Scientist: An arginine on a helix of the target, an HNH homing endonuclease, meets both an aspartate and an isoleucine of this 94-residue minibinder.

The target sequence is MKKENEIWKVIPNYENYEASNFGRIRSIDRVVKRDRYTTRKIKGKILQQFAKNSGYLQVNLSKNGKIETKTVHRLVAITFLENTNNYTDVNHKDENKHNNNINNLEWCTRKYNMNYNKLPLKKYKKVLKFNKEGCLLCIYTSLKEAAELSNLSKSTISGYCNNLHKDPNGYIWKYETKK

The starting binder is MSYEEILRLVDEFLEATSAEEYREKASEILREVNRLPGEDPELAYEVDAADINAELFVIYANQGNPLAVKTREIVRRLGEEVRELVLRRIREEQ

Co-folded model of the target and the binder:
Amino acid sequence: MKKENEIWKVIPNYENYEASNFGRIRSIDRVVKRDRYTTRKIKGKILQQFAKNSGYLQVNLSKNGKIETKTVHRLVAITFLENTNNYTDVNHKDENKHNNNINNLEWCTRKYNMNYNKLPLKKYKKVLKFNKEGCLLCIYTSLKEAAELSNLSKSTISGYCNNLHKDPNGYIWKYETKK
Amino acid sequence: MSYEEILRLVDEFLEATSAEEYREKASEILREVNRLPGEDPELAYEVDAADINAELFVIYANQGNPLAVKTREIVRRLGEEVRELVLRRIREEQ
Repeated sequence: MKKENEIWKVIPNYENYEASNFGRIRSIDRVVKRDRYTTRKIKGKILQQFAKNSGYLQVNLSKNGKIETKTVHRLVAITFLENTNNYTDVNHKDENKHNNNINNLEWCTRKYNMNYNKLPLKKYKKVLKFNKEGCLLCIYTSLKEAAELSNLSKSTISGYCNNLHKDPNGYIWKYETKK
Repeated sequence: MSYEEILRLVDEFLEATSAEEYREKASEILREVNRLPGEDPELAYEVDAADINAELFVIYANQGNPLAVKTREIVRRLGEEVRELVLRRIREEQ
């Protein structure tokens, strides 16, 4: 499997924010008014994501001077995925609410989404991938998924997560810890 | 924050007259549901559904896309479903 490049697009309705195909959200570089006579430059940054209530990852965006909370999977979907059938929900195909890669998301009906997770699932230990600067790039539902999508063996990734080996490309791999 | 305060916000949402007003109110409701003292995953899911469809409504309205008409109907229906759920929660607390 070839390594995918991260692609950033402006989020519809949020001109100062972009979503990536890996499920990251960032603010862009911009100039804002400090007072009626001066301006300042604000450097863009990757936004911190949090989970609450529903288990979906969320971010806080600023729009029109107000803080708005938005779910990440839906921001990614409206930015990258066409919705020609006017579906009302977004499903995580691997049932991992933290995996917001565009390959894992699909528009769907509410009924389909609510029924998708009917069977009890084994709790799998999630695998987190960070770039060398410490920014979260990917959340994988399991060691198996991480191996398949990264074209690496399970033992290789497990070794990275357990600090037995270092990723030669500088990526940092961790198992999810309990919050 | 309380379910009664959430109900007030939902009533304001249902009184909205523009796509942007629906979007702003849906976002506000989602934020305040996160501030409830307990967890309510069902309400959070319902509000989140209303929120994304309010975002779609703005997108379609700005495009002049005819889906805006149907999406407005969806947004309103989801708001009514949120309202019914909040009322149920208020009764359960009594």

Colleague: That is target R74, which faces binder D48 and I52 on helix 3. Every structure and binding change here comes from a computational model judging predicted interfaces, not from measurement.

Scientist: What does N53M do in the binder's helix 3?

Colleague: It ranks better and becomes the incumbent, the design to build on. The asparagine hydrogen-bonds to the backbone of target T88. Methionine gives up that bond but lies against both N86 and T88, suggesting that broader packing suits this stretch.

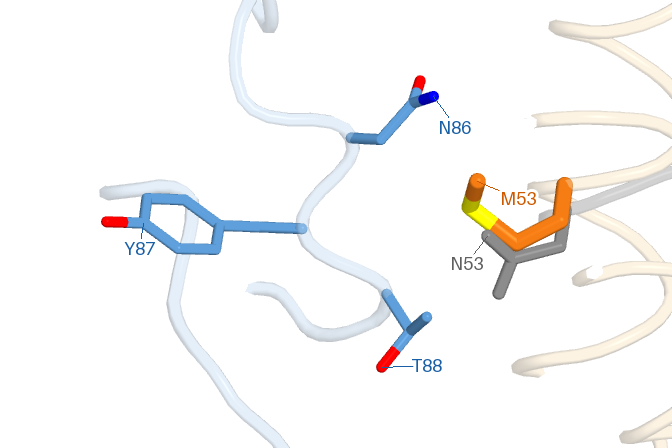
Binder N53M, old side chain gray and new orange, with target N86, Y87 and T88 in blue. Dashes in these pictures mark polar contacts in a single prediction; the text goes by what most predictions agree on, which may be fewer bonds.

Scientist: And E20S in helix 2 with Y60H in helix 3?

Colleague: That variant ranks far worse. Binder E20 only grazes target K63 and N64, while Y60 hydrogen-bonds to the backbone of target N83. Histidine may not reach as far, but the variant has no reliable placement, and neither substitution is isolated.

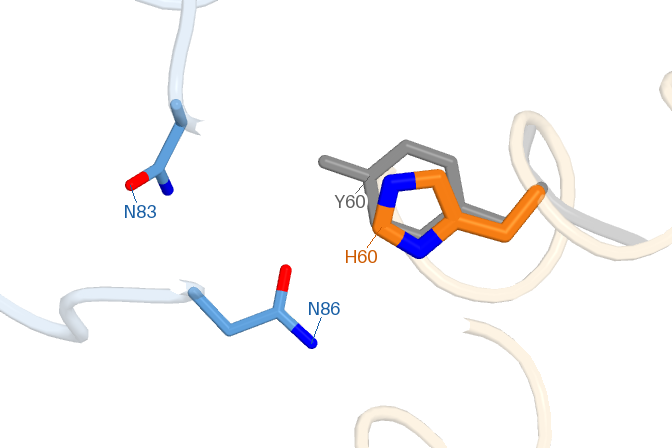
Binder Y60H with target N83 and N86.

Scientist: What about R23M, in helix 2?

Colleague: Predicted affinity is essentially unchanged, so R23 stays. Arginine hydrogen-bonds to target Y14 and pairs with E68, but sits near positive K63 and K70. Methionine rests against target N13 instead, and relief from repulsion may offset the lost bonds.

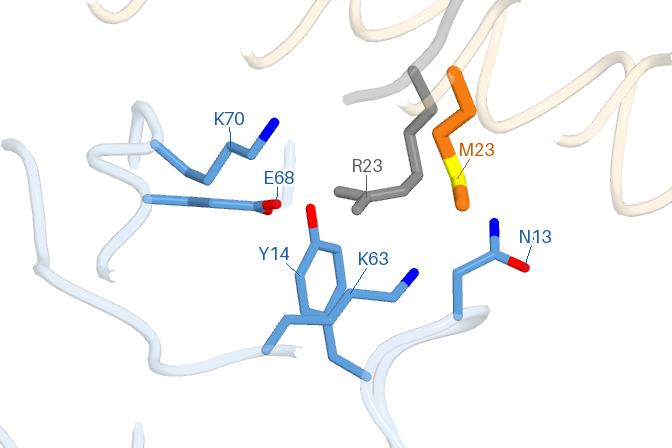
Binder R23M with target N13, Y14, K63, E68 and K70.

Scientist: How does D48L fare in helix 3?

Colleague: It is expected to be a far weaker binder. The aspartate forms a salt bridge with target R74 and a hydrogen bond with T71. Leucine can make neither, which probably explains why no dependable pose emerges.

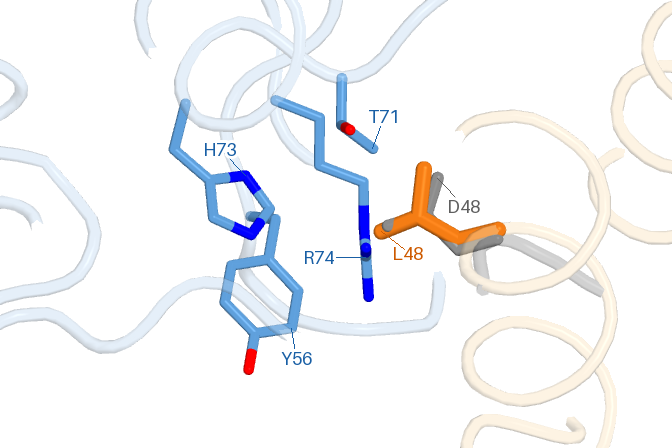
Binder D48L, overlaid on the earlier pose, with target T71, H73 and R74.

Scientist: And E20I, in helix 2?

Colleague: Predicted affinity decreases. Glutamate merely brushes target K63 and N64, and isoleucine finds no lasting partner. Longer-range attraction to the lysine could matter, but the direct contacts explain little.

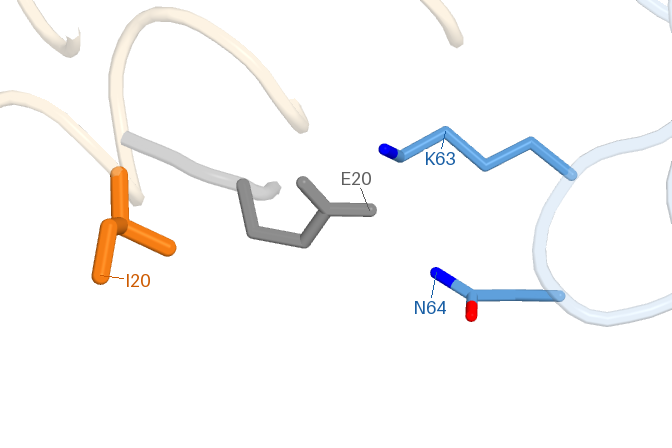
Binder E20I with target K63 and N64.

Scientist: What happens with L30K and N34Q on that helix?

Colleague: The variant ranks about the same and is not kept. Both original side chains make only glancing contact. The lysine lies against target T69 and K70, and the glutamine hydrogen-bonds to Q58 and, through backbone, K52. Losses elsewhere, including binder D48's bond to target T71, may cancel those gains.

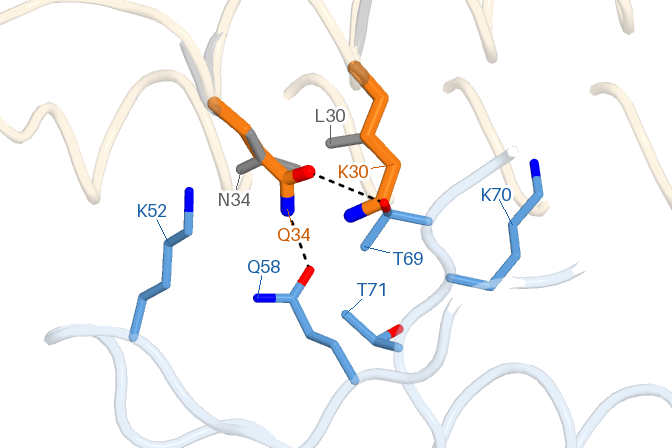
Binder L30K and N34Q, with the old binder overlaid on the new pose, beside target K52, Q58, T69 and K70.

Scientist: Suppose S27Q in helix 2 joins D48N and D51M in helix 3?

Colleague: Together they are predicted to weaken binding greatly. Glutamine preserves serine's contacts with target E68 and K70. However, binder N48 hardly reaches target T71 and R74, and M51 touches target K70 without the aspartate's salt bridge. Losing both negative charges is the likely cause, though their shares cannot be separated.

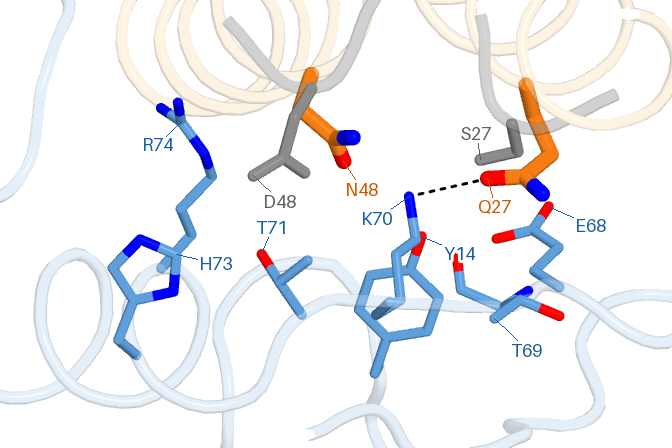
Binder S27Q and D48N with target E68, K70, T71 and R74.

Scientist: What does E55D do in helix 3?

Colleague: Predicted affinity holds roughly level, and E55 stays. The shorter acid retains the salt bridge to target K70 and a backbone hydrogen bond with N13. It loses contact with Y14 but also escapes the nearby negative E68, possibly an even trade.

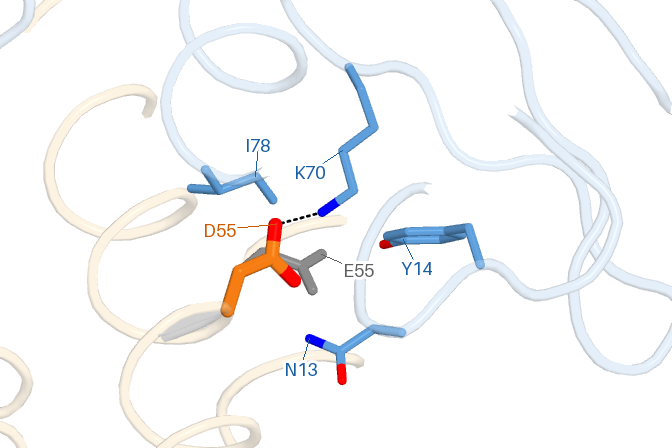
Binder E55D, with the old binder overlaid on the new pose, beside target N13, Y14 and K70.

Scientist: And V58A, a turn further along?

Colleague: It ranks worse. Valine rests against target N13, which alanine scarcely reaches. That small patch of packing seems useful, although contacts also shift around target K70 and R74.

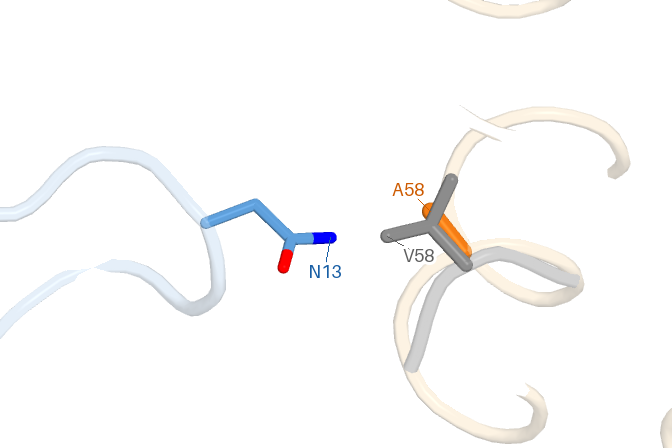
Binder V58A with target N13.

Scientist: How about L30F in helix 2 with E46Q and E55K in helix 3?

Colleague: Predicted affinity decreases sharply, and the pose is uncertain. In the incumbent, L30 grazes target T69, while E46 and E55 pair with target R110 and K70. Neutralizing one acid and reversing the other plausibly spoils the charge match, though phenylalanine could contribute.

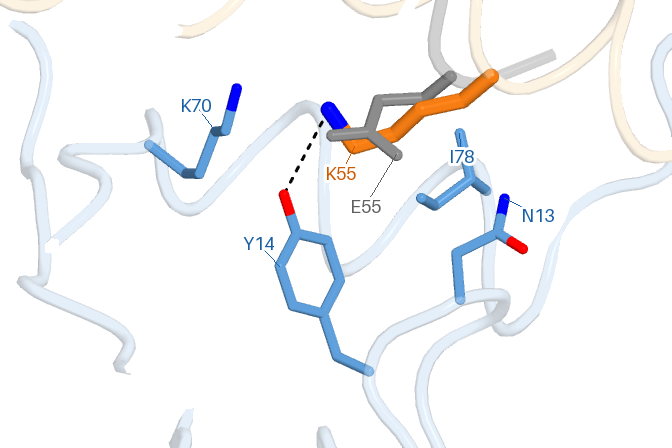
Binder E55K with target N13, Y14 and K70.

Scientist: What of D51L and I52R in helix 3, plus K70H in the binder's helix 4?

Colleague: This variant ranks far worse and cannot be placed with confidence. Binder D51 pairs with target K70, I52 nestles against target R74, I78 and W107, and binder K70 only skims target N86. Removing an acid and putting a positive charge beside R74 may be the trouble, but no substitution is tested alone.

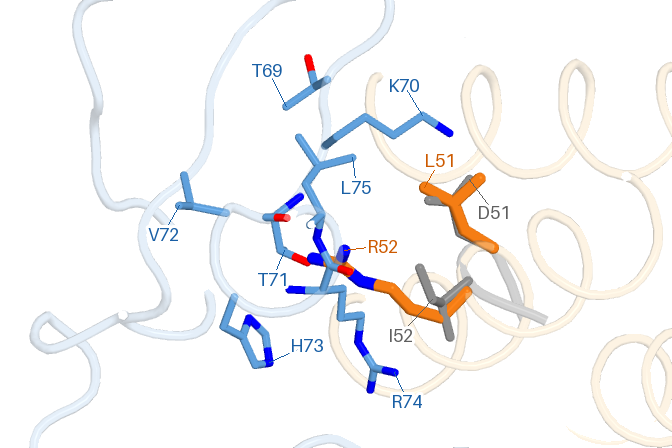
Binder I52R and D51L, overlaid on the earlier pose, with target K70, T71 and R74.

Scientist: And L30M, in helix 2?

Colleague: It is predicted to strengthen binding and joins N53M in the incumbent. Leucine hardly meets target T69, whereas methionine settles against K70 and T71. Its flexible, unbranched chain probably fits that strand more easily.

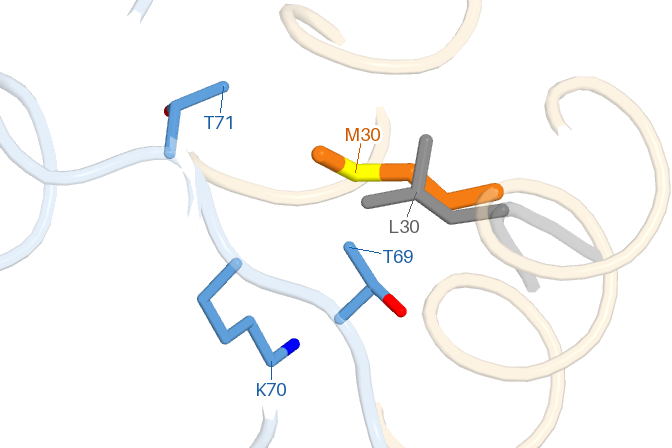
Binder L30M with target T69, K70 and T71.

Scientist: What follows from L56V in helix 3 and L67F in helix 4?

Colleague: The variant is expected to be a weaker binder. Binder L56 contacts target I78, N83 and W107, while valine only brushes I78 and N86. Binder position 67 stays at the fringe of target T84 and N86 either way, so lost packing at 56 is the likelier explanation.

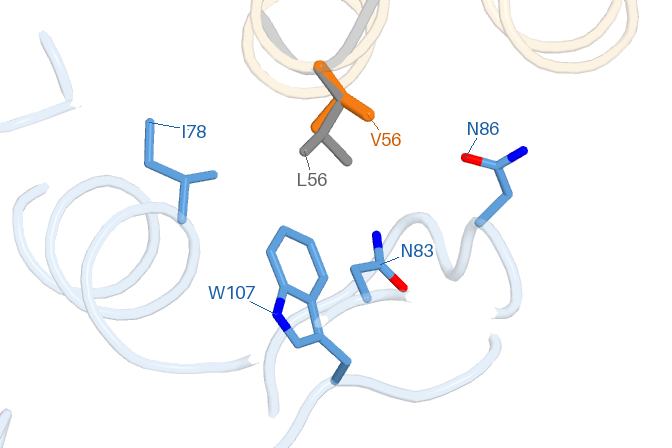
Binder L56V with target I78, N83, N86 and W107.

Scientist: And M30E in helix 2 with Y45W and I59H in helix 3?

Colleague: It ranks worse. Glutamate trades methionine's packing for a salt bridge to target R74. Tryptophan keeps tyrosine's hydrogen bond to target D89 but loses the one to N113, along with packing against Y56 and M114. Histidine touches target P12, as isoleucine does. The losses appear to outweigh the new bridge.

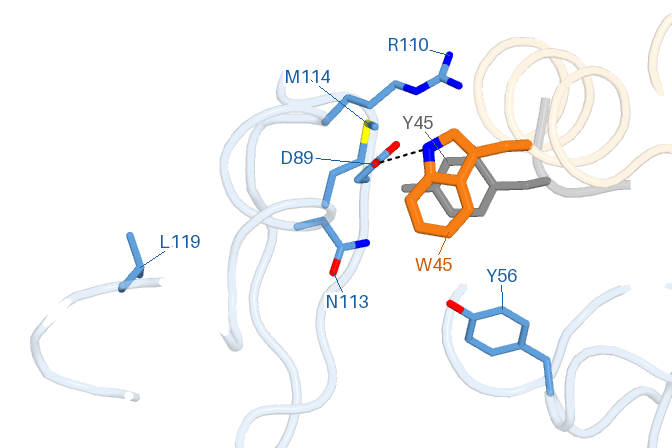
Binder Y45W with target Y56, D89, R110, N113 and M114.

Scientist: How do A49E in helix 3 and I74T in helix 4 fare?

Colleague: Predicted affinity increases, and both enter the incumbent. Where alanine makes little contact, glutamate bridges to target R110 despite the nearby negative D89, while binder E46 loses its own bridge. Threonine replaces packing against target N86 with a hydrogen bond. Either polar match could account for the gain.

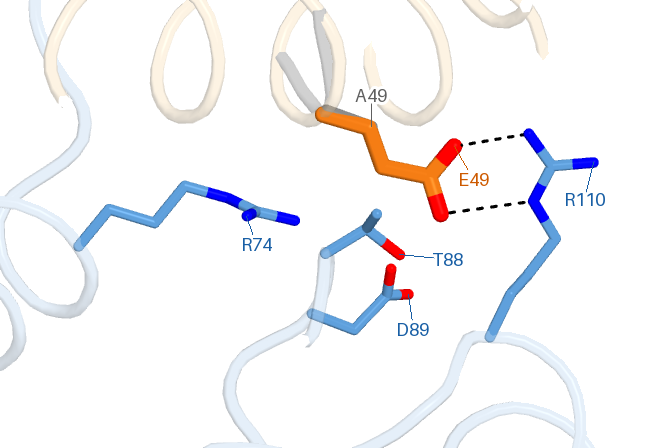
Binder A49E with target R74, T88, D89 and R110.

Scientist: What about R23K and R31E in helix 2 with V58N in helix 3?

Colleague: They are predicted to weaken binding substantially. Lysine lacks arginine's bonds to target Y14 and E68 yet remains near positive K63. Binder position 31 loses its hold on target I67, and position 58 swaps packing against N13 for a hydrogen bond. Binder M30 also loses its packing. Since R23M drops the same bonds without a net cost, those alone seem insufficient to explain this.

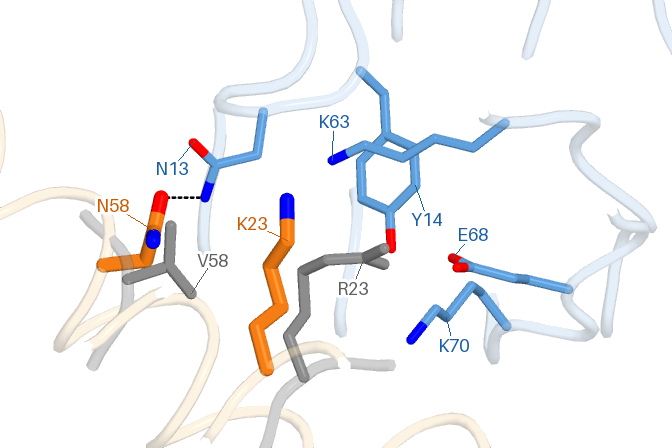
Binder R23K and V58N with target N13, Y14, K63 and E68.

Scientist: And R31V in helix 2 with A44F and I52T in helix 3?

Colleague: That is expected to be a stronger binder, and all three are kept. Position 31 shifts from target I67 to E68. Phenylalanine extends alanine's contact with target N53 to S54, Q58 and T71. Threonine keeps isoleucine's packing against target R74 and I78, touches W107 and hydrogen-bonds to R74. These gains apparently outweigh the loss of binder M30's packing, though no single substitution can take the credit.

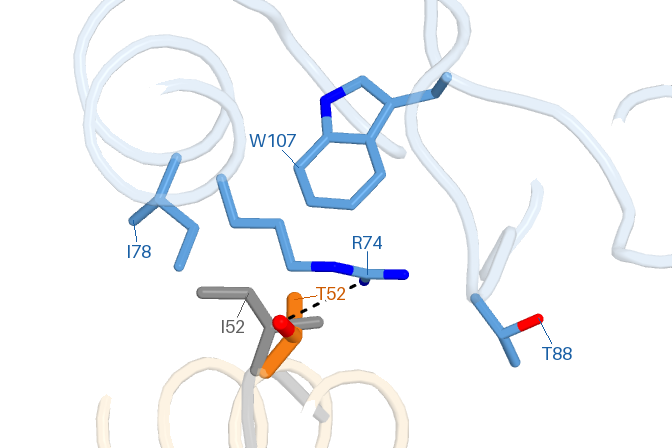
Binder I52T with target R74, I78, T88 and W107.

Scientist: Which design is best overall?

Colleague: This incumbent, carrying L30M, R31V, A44F, A49E, I52T, N53M and I74T. It ranks far better than the start, with a confidently predicted interface.

Its sequence is MSYEEILRLVDEFLEATSAEEYREKASEIMVEVNRLPGEDPELFYEVDEADTMAELFVIYANQGNPLAVKTRETVRRLGEEVRELVLRRIREEQ

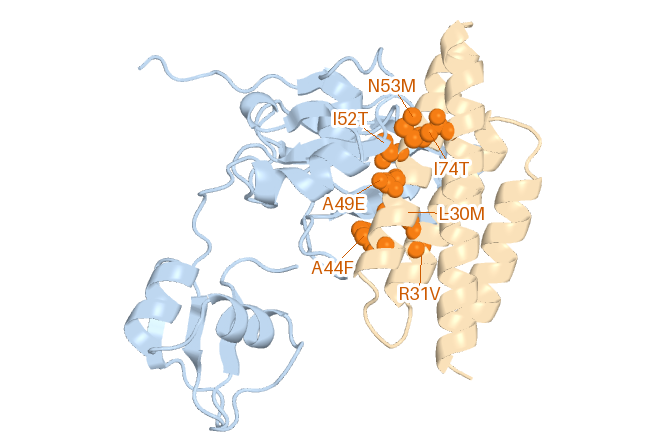
The final complex, target pale blue and binder pale orange, with side chains changed from the start as orange spheres.

Scientist: So what does this target want from a binder?

Colleague: The predictions favor an acidic helix 3 facing the target's positive residues. The clearest case is binder D48 against target R74. Combined substitutions also point to acids at binder 51 and 55 for target K70, with either length tolerated at 55, and at 49 for target R110.

Around those charges, single substitutions favor methionine at binder 53, valine over alanine at 58, and methionine at 30, although its contacts do not persist. Grouped ones suggest phenylalanine at 44, tyrosines at 45 and 60, leucine at 56, and hydrogen-bonding threonines at 52 and 74. The predictions argue against neutralizing or reversing the central acids, placing a positive charge beside target R74, trimming binder L56 or V58, or replacing the peripheral E20 with isoleucine.